The target is the uncharacterized protein aq_532 from Aquifex aeolicus.

Target sequence: SDYLLRAESLFSQLKDANAKEETPYLYGKVKGYYEAIKLYAVEYKEDRIKTLFTLMSKNTKKAVRGAYTEREPLTELITFEPRVYFEEYCDGIMDECFYEKHYEKEKFIELVDYFSLKRRVEFLRNHEGKYCAPFDFGMAEALFNAVSLELMQEKPDEKVLIALREKLEPILVMAEEKLRYAMKKELPCYRNRLSEHIGYWKP

Starting antibody Fv, with heavy (H:) and light (L:) chains each numbered sequentially: VH: QVTLKESGPTLVKPTQTLTLTCTFSGFSLSRFGMGVAWIRQPPGKALEWLAHIYWDDEKDYYPALKNRLTITKDTSKNQVVLTMTNMDPVDTATYYCARIEGYYDSSGPFDYWGQGTLVTVSS VL: EIVLTQSPDFQSVTPKEKVTITCRASQSIGTYIHWYQQKPDQYPKLLIKYASESISGVPSRFSGSGSGTDFTLTINSLEAEDAATYYCQQSYSWPYTFGQGTKVEIK

Structure prediction before any mutation:
């Protein structure tokens, strides 16, 4: 498709800037959006591809700029915030009423285990995932954003959600393993940044 | 449908600050991918991009003018404001605001333009 | 900063004949080139995006081609209303830049 050809131009920009090495988090994020676009291209979902390409393009520019300025900021995290409904039901035997919590699009939220994915990505984001597992974290974050964007659609596509989840899970696990190892061994990526999260850890 | 219109002073004295407002309709900067840019054209000369701002408040400025330019938005009013300090006669130009087609690619073209406003800088 | 050099600066062309305008970039920009038409005392109007993609409402006689560093805008059969100045513009990297313009007149 035309978007895959345009992606080649973006990767050329990334290569010229040595972004894979200079800005690995953003490079991973660009790759994650590209993988999501490829999934949507198989299903011929042009409008959803357009949104993902905008994010891919934006992150490419930040990676290129960051490579030349030695800056690599965290970029967008897109979360789906479902409306909550309470359903009352009453047990005639005990004459008691209970409230059951339900979410809009509950079926799709459960299909991908969305709240668990959100907590895991947020944990990486808040605990040096960018420094200790930059490529894997960036890629996972982009794929998570793609999941969120699909859940925001009026009618989420189950095939796409399953495919996104299947691609996301191994990458997320790898990022989590790298971070867990860094935390356990107090590697520089984690130890040098600890003061930024809880104030001051270096005397 | 999609329209943009520039407003502000047409005559500015050297060293003064220029403030231009772009008021638009037919789209919103709250929508994903939307951006607005300012482009100027000195009389009889080529177009020159100055700055832009996107729906997520990302901004970029022409490097040589970066210290003189500020771009802001008010999404609720459908407005984008450009402020340019220390105006000089060489800044005399028609100033345009334009929409960036960023639905598909944040590096999209300027697909809708305002009519432009001529700003003359003289004593 | 990427410099775009258009050629020619000026053309005077007989009606119904073909017009070719070139734009050369100082470095490879893929297909991140867009073409605009500006008539006297008017704002620019987008004609072609991403080197060759058509714009709704633009006559089919306008077409674009190229990738990398060399790009071409073609008007297959010039109409009187096409007398204007044409600009190429790159969106590959900051700052975004425009070519110097090509003025097309009816002979």
């Amino acid at each position: 498709s035309d978007y895959l050809l345009r992606a080649e131009s973006l990767f050329s920009q990334l290569k010229d800037a040595n972004a894979k090495e200079e800005t690995p988090y953003l490079y991973g994020k660009v790759k994650g959006y590209y993988e999501a676009i490829k999934l949507y291209a198989v299903e011929y979902k042009e409008d959803r591809i357009k949104t993902l390409f905008t994010l891919m393009s934006k992150n490419t520019k930040k990676a290129v700029r960051g490579a030349y300025t030695e800056r690599e900021p965290l970029t967008e995290l897109i979360t789906f915030e479902p409306r909550v409904y309470f359903e009352e039901y009453c047990d005639g035997i005990m004459d008691e009423c209970f409230y059951e919590k339900h979410y809009e699009k509950e079926k799709f939220i459960e299909l991908v285990d969305y709240f668990s994915l959100k907590r895991r990505v947020e944990f990486l984001r808040n605990h040096e995932g960018k420094y200790c597992a930059p490529f894997d974290f960036g890629m996972a974050e982009a794929l998570f954003n793609a999941v969120s964007l699909e859940l925001m659609q009026e009618k989420p596509d189950e095939k796409v959600l399953i495919a996104l989840r299947e691609k996301l899970e191994p990458i997320l696990v790898m990022a989590e393993e790298k971070l867990r190892y860094a935390m356990k061994k107090e590697l520089p990526c984690y130890r040098n940044r600890l003061s930024e999260h809880i104030g001051y850890w270096k005397p | 449908q999609v329209t943009l219109k520039e407003s502000g002073p047409t005559l500015v004295k050297p060293t003064q600050t220029l403030t231009l407002t772009c008021t638009f309709s037919g789209f919103s900067l709250s929508r994903f991918g939307m951006g607005v840019a300012w482009i100027r054209q000195p009389p009889g000369k080529a177009l020159e991009w100055l700055a832009h701002i996107y729906w997520d408040d990302e901004k970029d400025y022409y490097p040589a003018l970066k210290n003189r330019l500020t771009i802001t938005k008010d999404t609720s009013k459908n407005q984008v404001v450009l402020t340019m300090t220390n105006m000089d006669p060489v800044d005399t130009a028609t100033y345009y605001c334009a929409r960036i087609e960023g639905y598909y690619d944040s590096s999209g073209p300027f697909d809708y333009w305002g009519q432009g406003t001529l700003v003359t800088v003289s004593s | 900063e990427i410099v775009l050099t258009q050629s020619p600066d000026f053309q005077s062309v007989t009606p119904k004949e073909k017009v070719t305008i070139t734009c050369r970039a100082s470095q490879s920009i893929g297909t991140y080139i867009h073409w605009y038409q500006q008539k006297p005392d008017q704002y620019p109007k987008l004609l072609i995006k991403y080197a060759s993609e058509s714009i709704s409402g633009v006559p089919s006689r306008f077409s674009g081609s190229g990738s990398g560093t060399d790009f071409t805008l073609t008007i297959n059969s010039l109409e009187a209303e096409d007398a204007a100045t044409y600009y190429c513009q790159q969106s590959y990297s900051w700052p975004y830049t425009f070519g110097q313009g090509t003025k097309v007149e009816i002979k």

All structures and binding outcomes here are computed predictions, not measurements.

Variant 1 makes H:R31T/I100F, in CDR-H1 and CDR-H3. The starting design has no reliable pose, so the old residues have no assignable contacts. The edits leave predicted affinity just as poor. The binder still finds no definite site, and the start remains the running best.

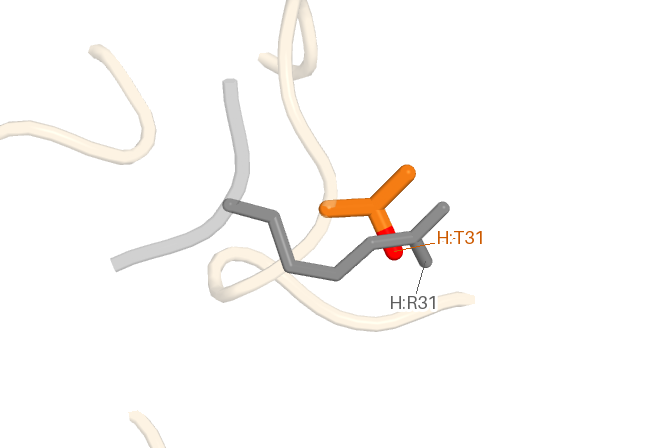
H:R31T, with the old side chain gray and the new one orange; target residues, blue in the close-ups, are too distant to appear here. Throughout, dashed lines are the polar contacts of just the one model drawn; the discussion ignores those that don't recur across predictions.

Variant 2 combines H:R31T/K59E/K66E, replacing positive residues in CDR-H1, CDR-H2 and the framework, all without known partners. With these edits, the modelled complex seems just as poorly bound. The shift in charge yields no settled pose, and it is not kept.

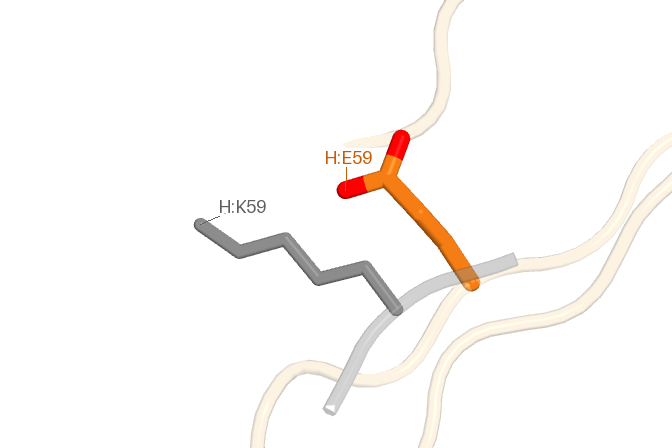
H:K59E, with no target residue near enough to draw.

Variant 3 joins H:R31T/K59E to L:T31D in CDR-L1, again with no prior contacts to go on. Incorporating them is not expected to alter affinity. Placement stays uncertain, and the start is retained.

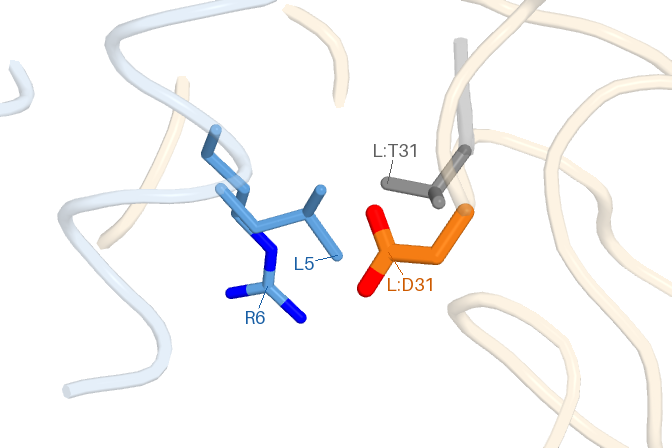
L:T31D, with target L5 and R6.

Variant 4 tries only H:R31T/K59E on the same unplaced binder. The pair leaves computed affinity as poor as before. No dependable interface appears, so the running best is unchanged.

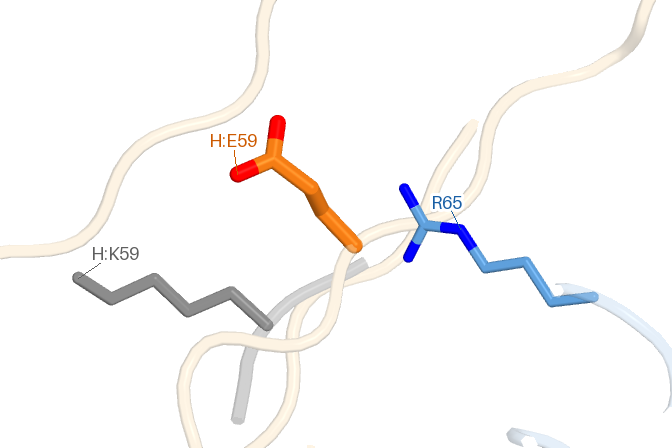
H:K59E, with target R65.

Variant 5 makes H:E58D/K59E, at neighbouring CDR-H2 positions with no established contacts. With this pair, the modelled complex seems far more tightly bound, and it becomes the running best. H:D58 lies against target K58 and K62 and forms salt bridges with target K58 and R65, while H:E59 only grazes that arginine. The shorter acid plausibly holds its charge where this basic helical patch can meet it. H:K59E did not rescue earlier variants, which points toward H:D58, although the two may act together.

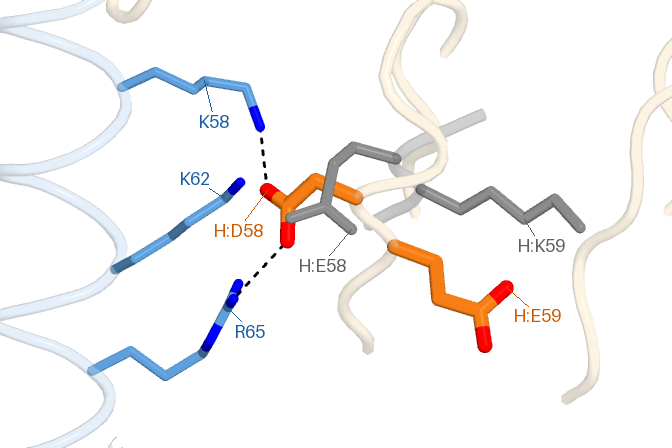
H:E58D/K59E, with target K58, K62 and R65.

Variant 6 adds H:R31T/K66E and, in CDR-L3, L:S93T. None of the old residues touches the target consistently. Incorporating these edits probably reduces predicted affinity, and they are dropped. L:T93 brushes target V64 and the other two remain out of contact, which does not explain the apparent loss.

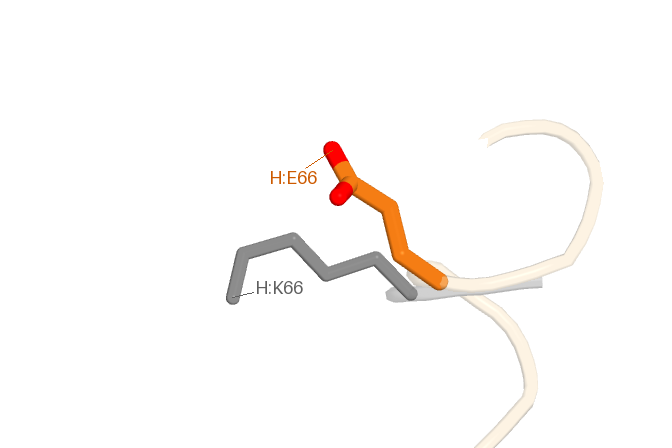
H:K66E, with no target residue in drawing range.

Variant 7 makes H:F32S/S106E and L:Y92Q/Y96D. In CDR-H1, H:F32 rests on target T51, T54 and L55. In CDR-H3, H:S106 hydrogen-bonds to target S57 and lies against target K58. In CDR-L3, L:Y92 hydrogen-bonds to target Q13 and D16, and L:Y96 to target K61. The edits severely compromise predicted affinity and are discarded. No reliable pose survives. Losing three aromatic rings and crowding a small serine's site could each contribute, but their effects cannot be separated.

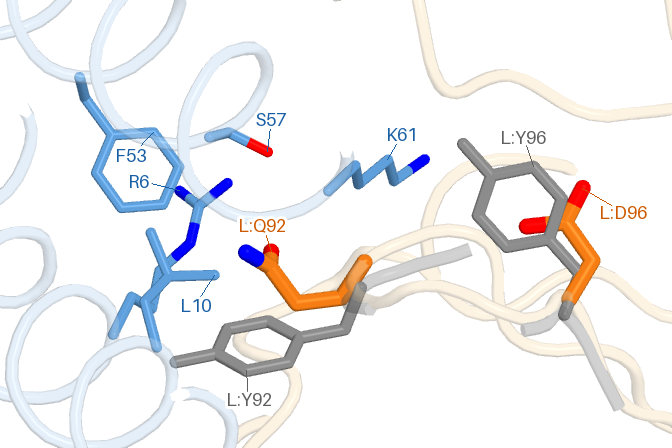
L:Y92Q/Y96D, with the old binder laid onto the new pose and target R6, L10, F53, S57 and K61 shown.

Variant 8 makes H:H52E/D58E/S107Y. H:H52 in CDR-H2 and H:S107 in CDR-H3 both skim target K61, while H:D58 bridges target K58 and R65. With these edits, the modelled complex seems far more loosely bound, so variant 5 stands. The binder again lacks a definite placement. Restoring the starting glutamate at H:58 is a likely cause, though the other new glutamate or the bulky tyrosine may also interfere.

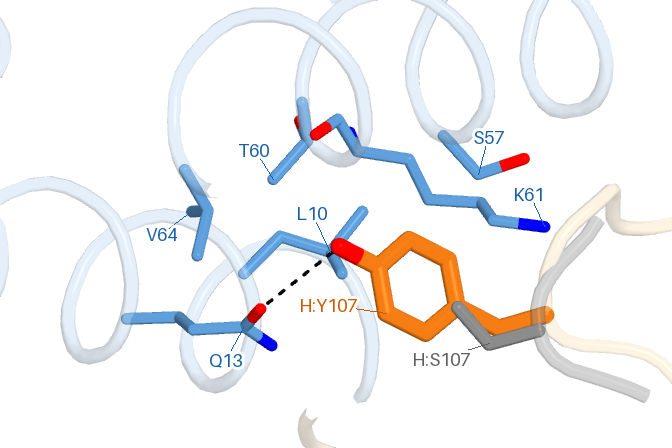
H:S107Y, with target L10, Q13, S57, T60, K61 and V64.

Variant 9 combines H:R31T/M34V/H52D/S107M with L:T31N. Of the old residues, only H:H52 and H:S107 reach the target, lightly, at its K61. Incorporating the set is predicted to boost affinity, making this the running best. H:D52 forms a salt bridge with target K61, and H:M107 settles against target Q13 and K61. L:N31 just reaches target S9, while H:T31 and H:V34 make no lasting contact. Nearby, H:S106 gains a hydrogen bond to the backbone of target T54, and L:Y96 leans on target K61. Better charge pairing and packing around that lysine may explain the gain, though no edit is isolated.

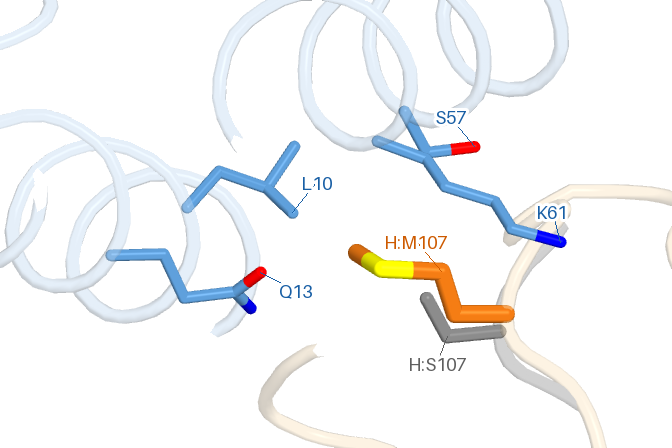
H:S107M, with target L10, Q13, S57 and K61.

Variant 10 makes H:M107Q and L:W94L/Y96W. H:M107 sits against target Q13 and K61, L:W94 in CDR-L3 covers target R65, Y68 and T69, and L:Y96 meets target K61. The edits compromise predicted affinity, and variant 9 stays. H:Q107 hydrogen-bonds to target Q13, L:L94 contacts target K61 and R65, and L:W96 rests on the same lysine. Target K61 trades its salt bridge with H:D52 for one with H:D58, which stops packing against target K58. The larger ring at L:96 may be unsettling this charged cluster.

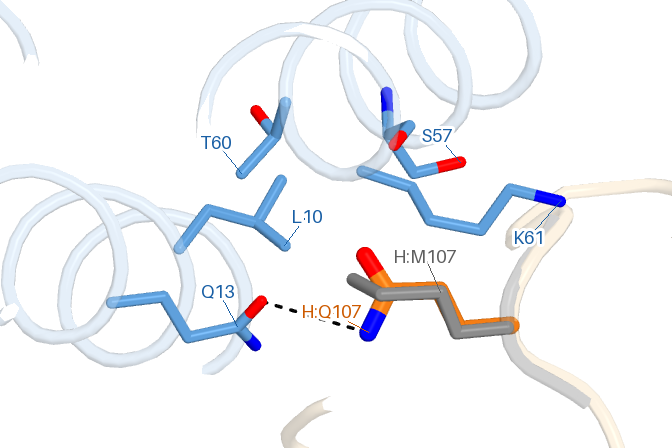
H:M107Q, with target L10, Q13, S57, T60 and K61.

Variant 11 makes H:G102A/M107Q and L:W94L. H:G102 in CDR-H3 grazes target T54, and the other two start from the same contacts as before. With these edits, the modelled complex seems more tightly bound and becomes the running best. H:A102 still only grazes target T54, while H:Q107 and L:L94 repeat their variant 10 contacts. New hydrogen bonds join H:D105 to target S57, H:S106 to the backbone of target K58, and L:Y96 to target K61. The H:D52 salt bridge is lost, as are backbone hydrogen bonds linking H:S106 to target T54 and L:Y92 to target Q13. The contrast with variant 10 suggests that keeping L:Y96, stiffening the loop with alanine, or both, makes the difference.

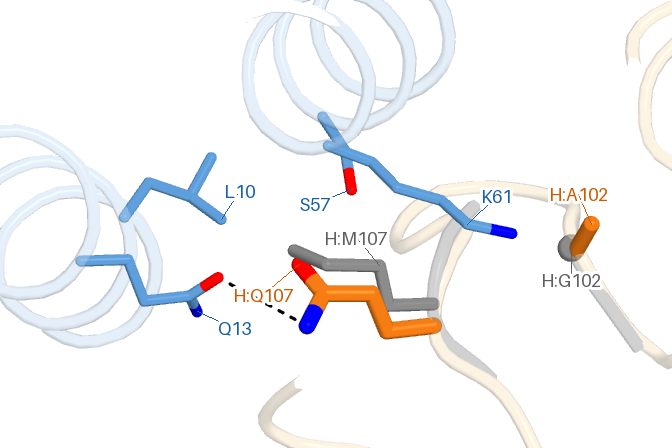
H:G102A/M107Q, with target L10, Q13, S57 and K61.

Variant 12 makes H:A102G/Q107M and, in CDR-L1, L:S28R. H:A102 brushes target T54, H:Q107 hydrogen-bonds to target Q13, and L:S28 has no regular partner. Incorporating these edits is expected to reduce affinity, so they are not kept. H:G102 retains the light touch, H:M107 offers packing in place of the hydrogen bond, and L:R28 stays out of contact. H:D105 loses its bond to target S57. The alanine and glutamine together appear to support the loop's polar contacts, although the added positive charge could also matter.

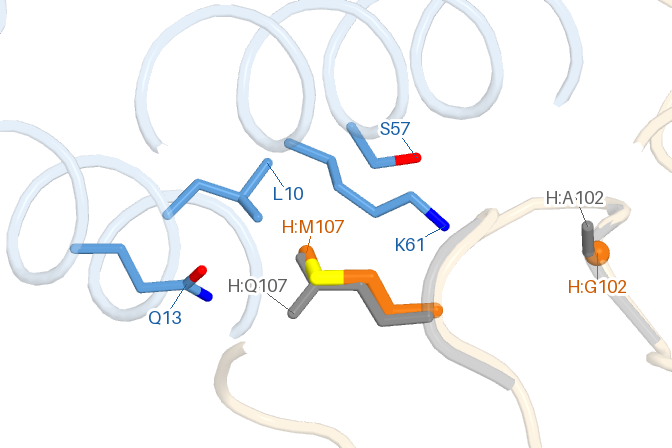
H:A102G/Q107M, with target L10, Q13, S57 and K61.

Variant 13 is the single edit H:D58Q. The aspartate lies against target K58 and K62 and pairs its charge with target K58 and R65. The edit sharply compromises predicted affinity and is dropped. The binder can no longer be placed with confidence. Glutamine is both neutral and longer, and designs with glutamate here also lack a pose, so charge and short reach may both count.

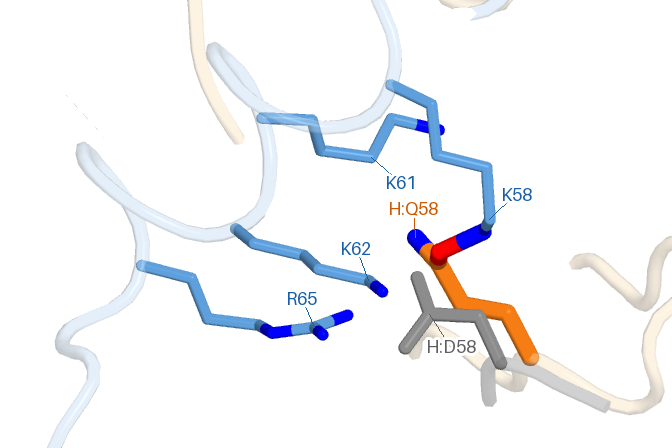
H:D58Q, with target K58, K61, K62 and R65.

Variant 14 is L:Y32Q in CDR-L1, where the tyrosine lightly touches target S9, L10 and Q13. With this edit, the modelled complex seems far more loosely bound, and the running best holds. L:Q32 lies against target R6 instead. Contacts also shift in CDR-H2, where H:Y54 loses its packing on target K58 and its hydrogen bond to target K61. Despite its faint contacts, the ring probably helps set the orientation of the whole binder.

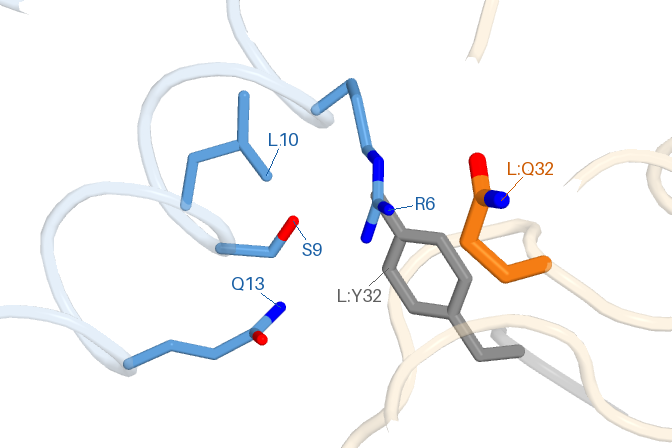
L:Y32Q, with target R6, S9, L10 and Q13.

The best design overall is variant 11, predicted to bind far better than the start. It carries H:R31T/M34V/H52D/E58D/K59E/G102A/S107Q and L:T31N/W94L.

Final sequence: VH: QVTLKESGPTLVKPTQTLTLTCTFSGFSLSTFGVGVAWIRQPPGKALEWLADIYWDDDEDYYPALKNRLTITKDTSKNQVVLTMTNMDPVDTATYYCARIEAYYDSQGPFDYWGQGTLVTVSS VL: EIVLTQSPDFQSVTPKEKVTITCRASQSIGNYIHWYQQKPDQYPKLLIKYASESISGVPSRFSGSGSGTDFTLTINSLEAEDAATYYCQQSYSLPYTFGQGTKVEIK

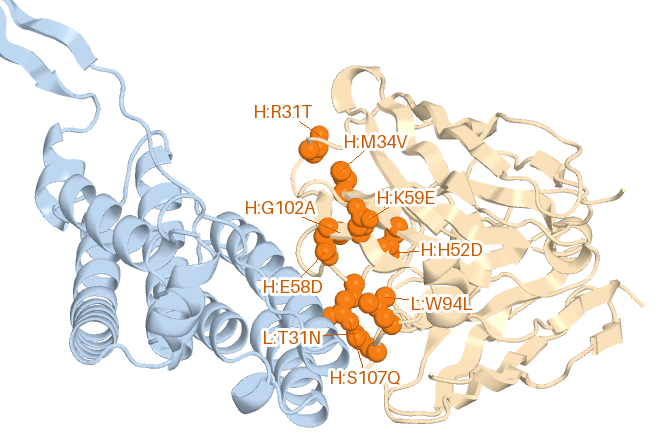
The final complex, with the target pale blue, the binder pale orange and side chains that differ from the start as orange spheres.

The predictions favor short acids facing the helix that bears target K58, K61, K62 and R65. The evidence is strongest for aspartate at H:58, with H:D56 and H:D60 adding salt bridges. Aromatic residues H:F32, H:Y54, H:W55, H:Y103 and H:Y104 supply packing between target K50 and K58. In CDR-H3, the favored combination is alanine at H:102, small polar H:D105 and H:S106 at target S57, and glutamine at H:107 for target Q13. On the light chain it is tyrosine at L:32 and, on evidence from grouped edits only, tyrosines at L:92 and L:96 beside leucine at L:94. The predictions argue against glutamine or glutamate at H:58, against trading interface rings for smaller polar side chains even where contact looks slight, and against relying on extra negative charge without regard to where it sits.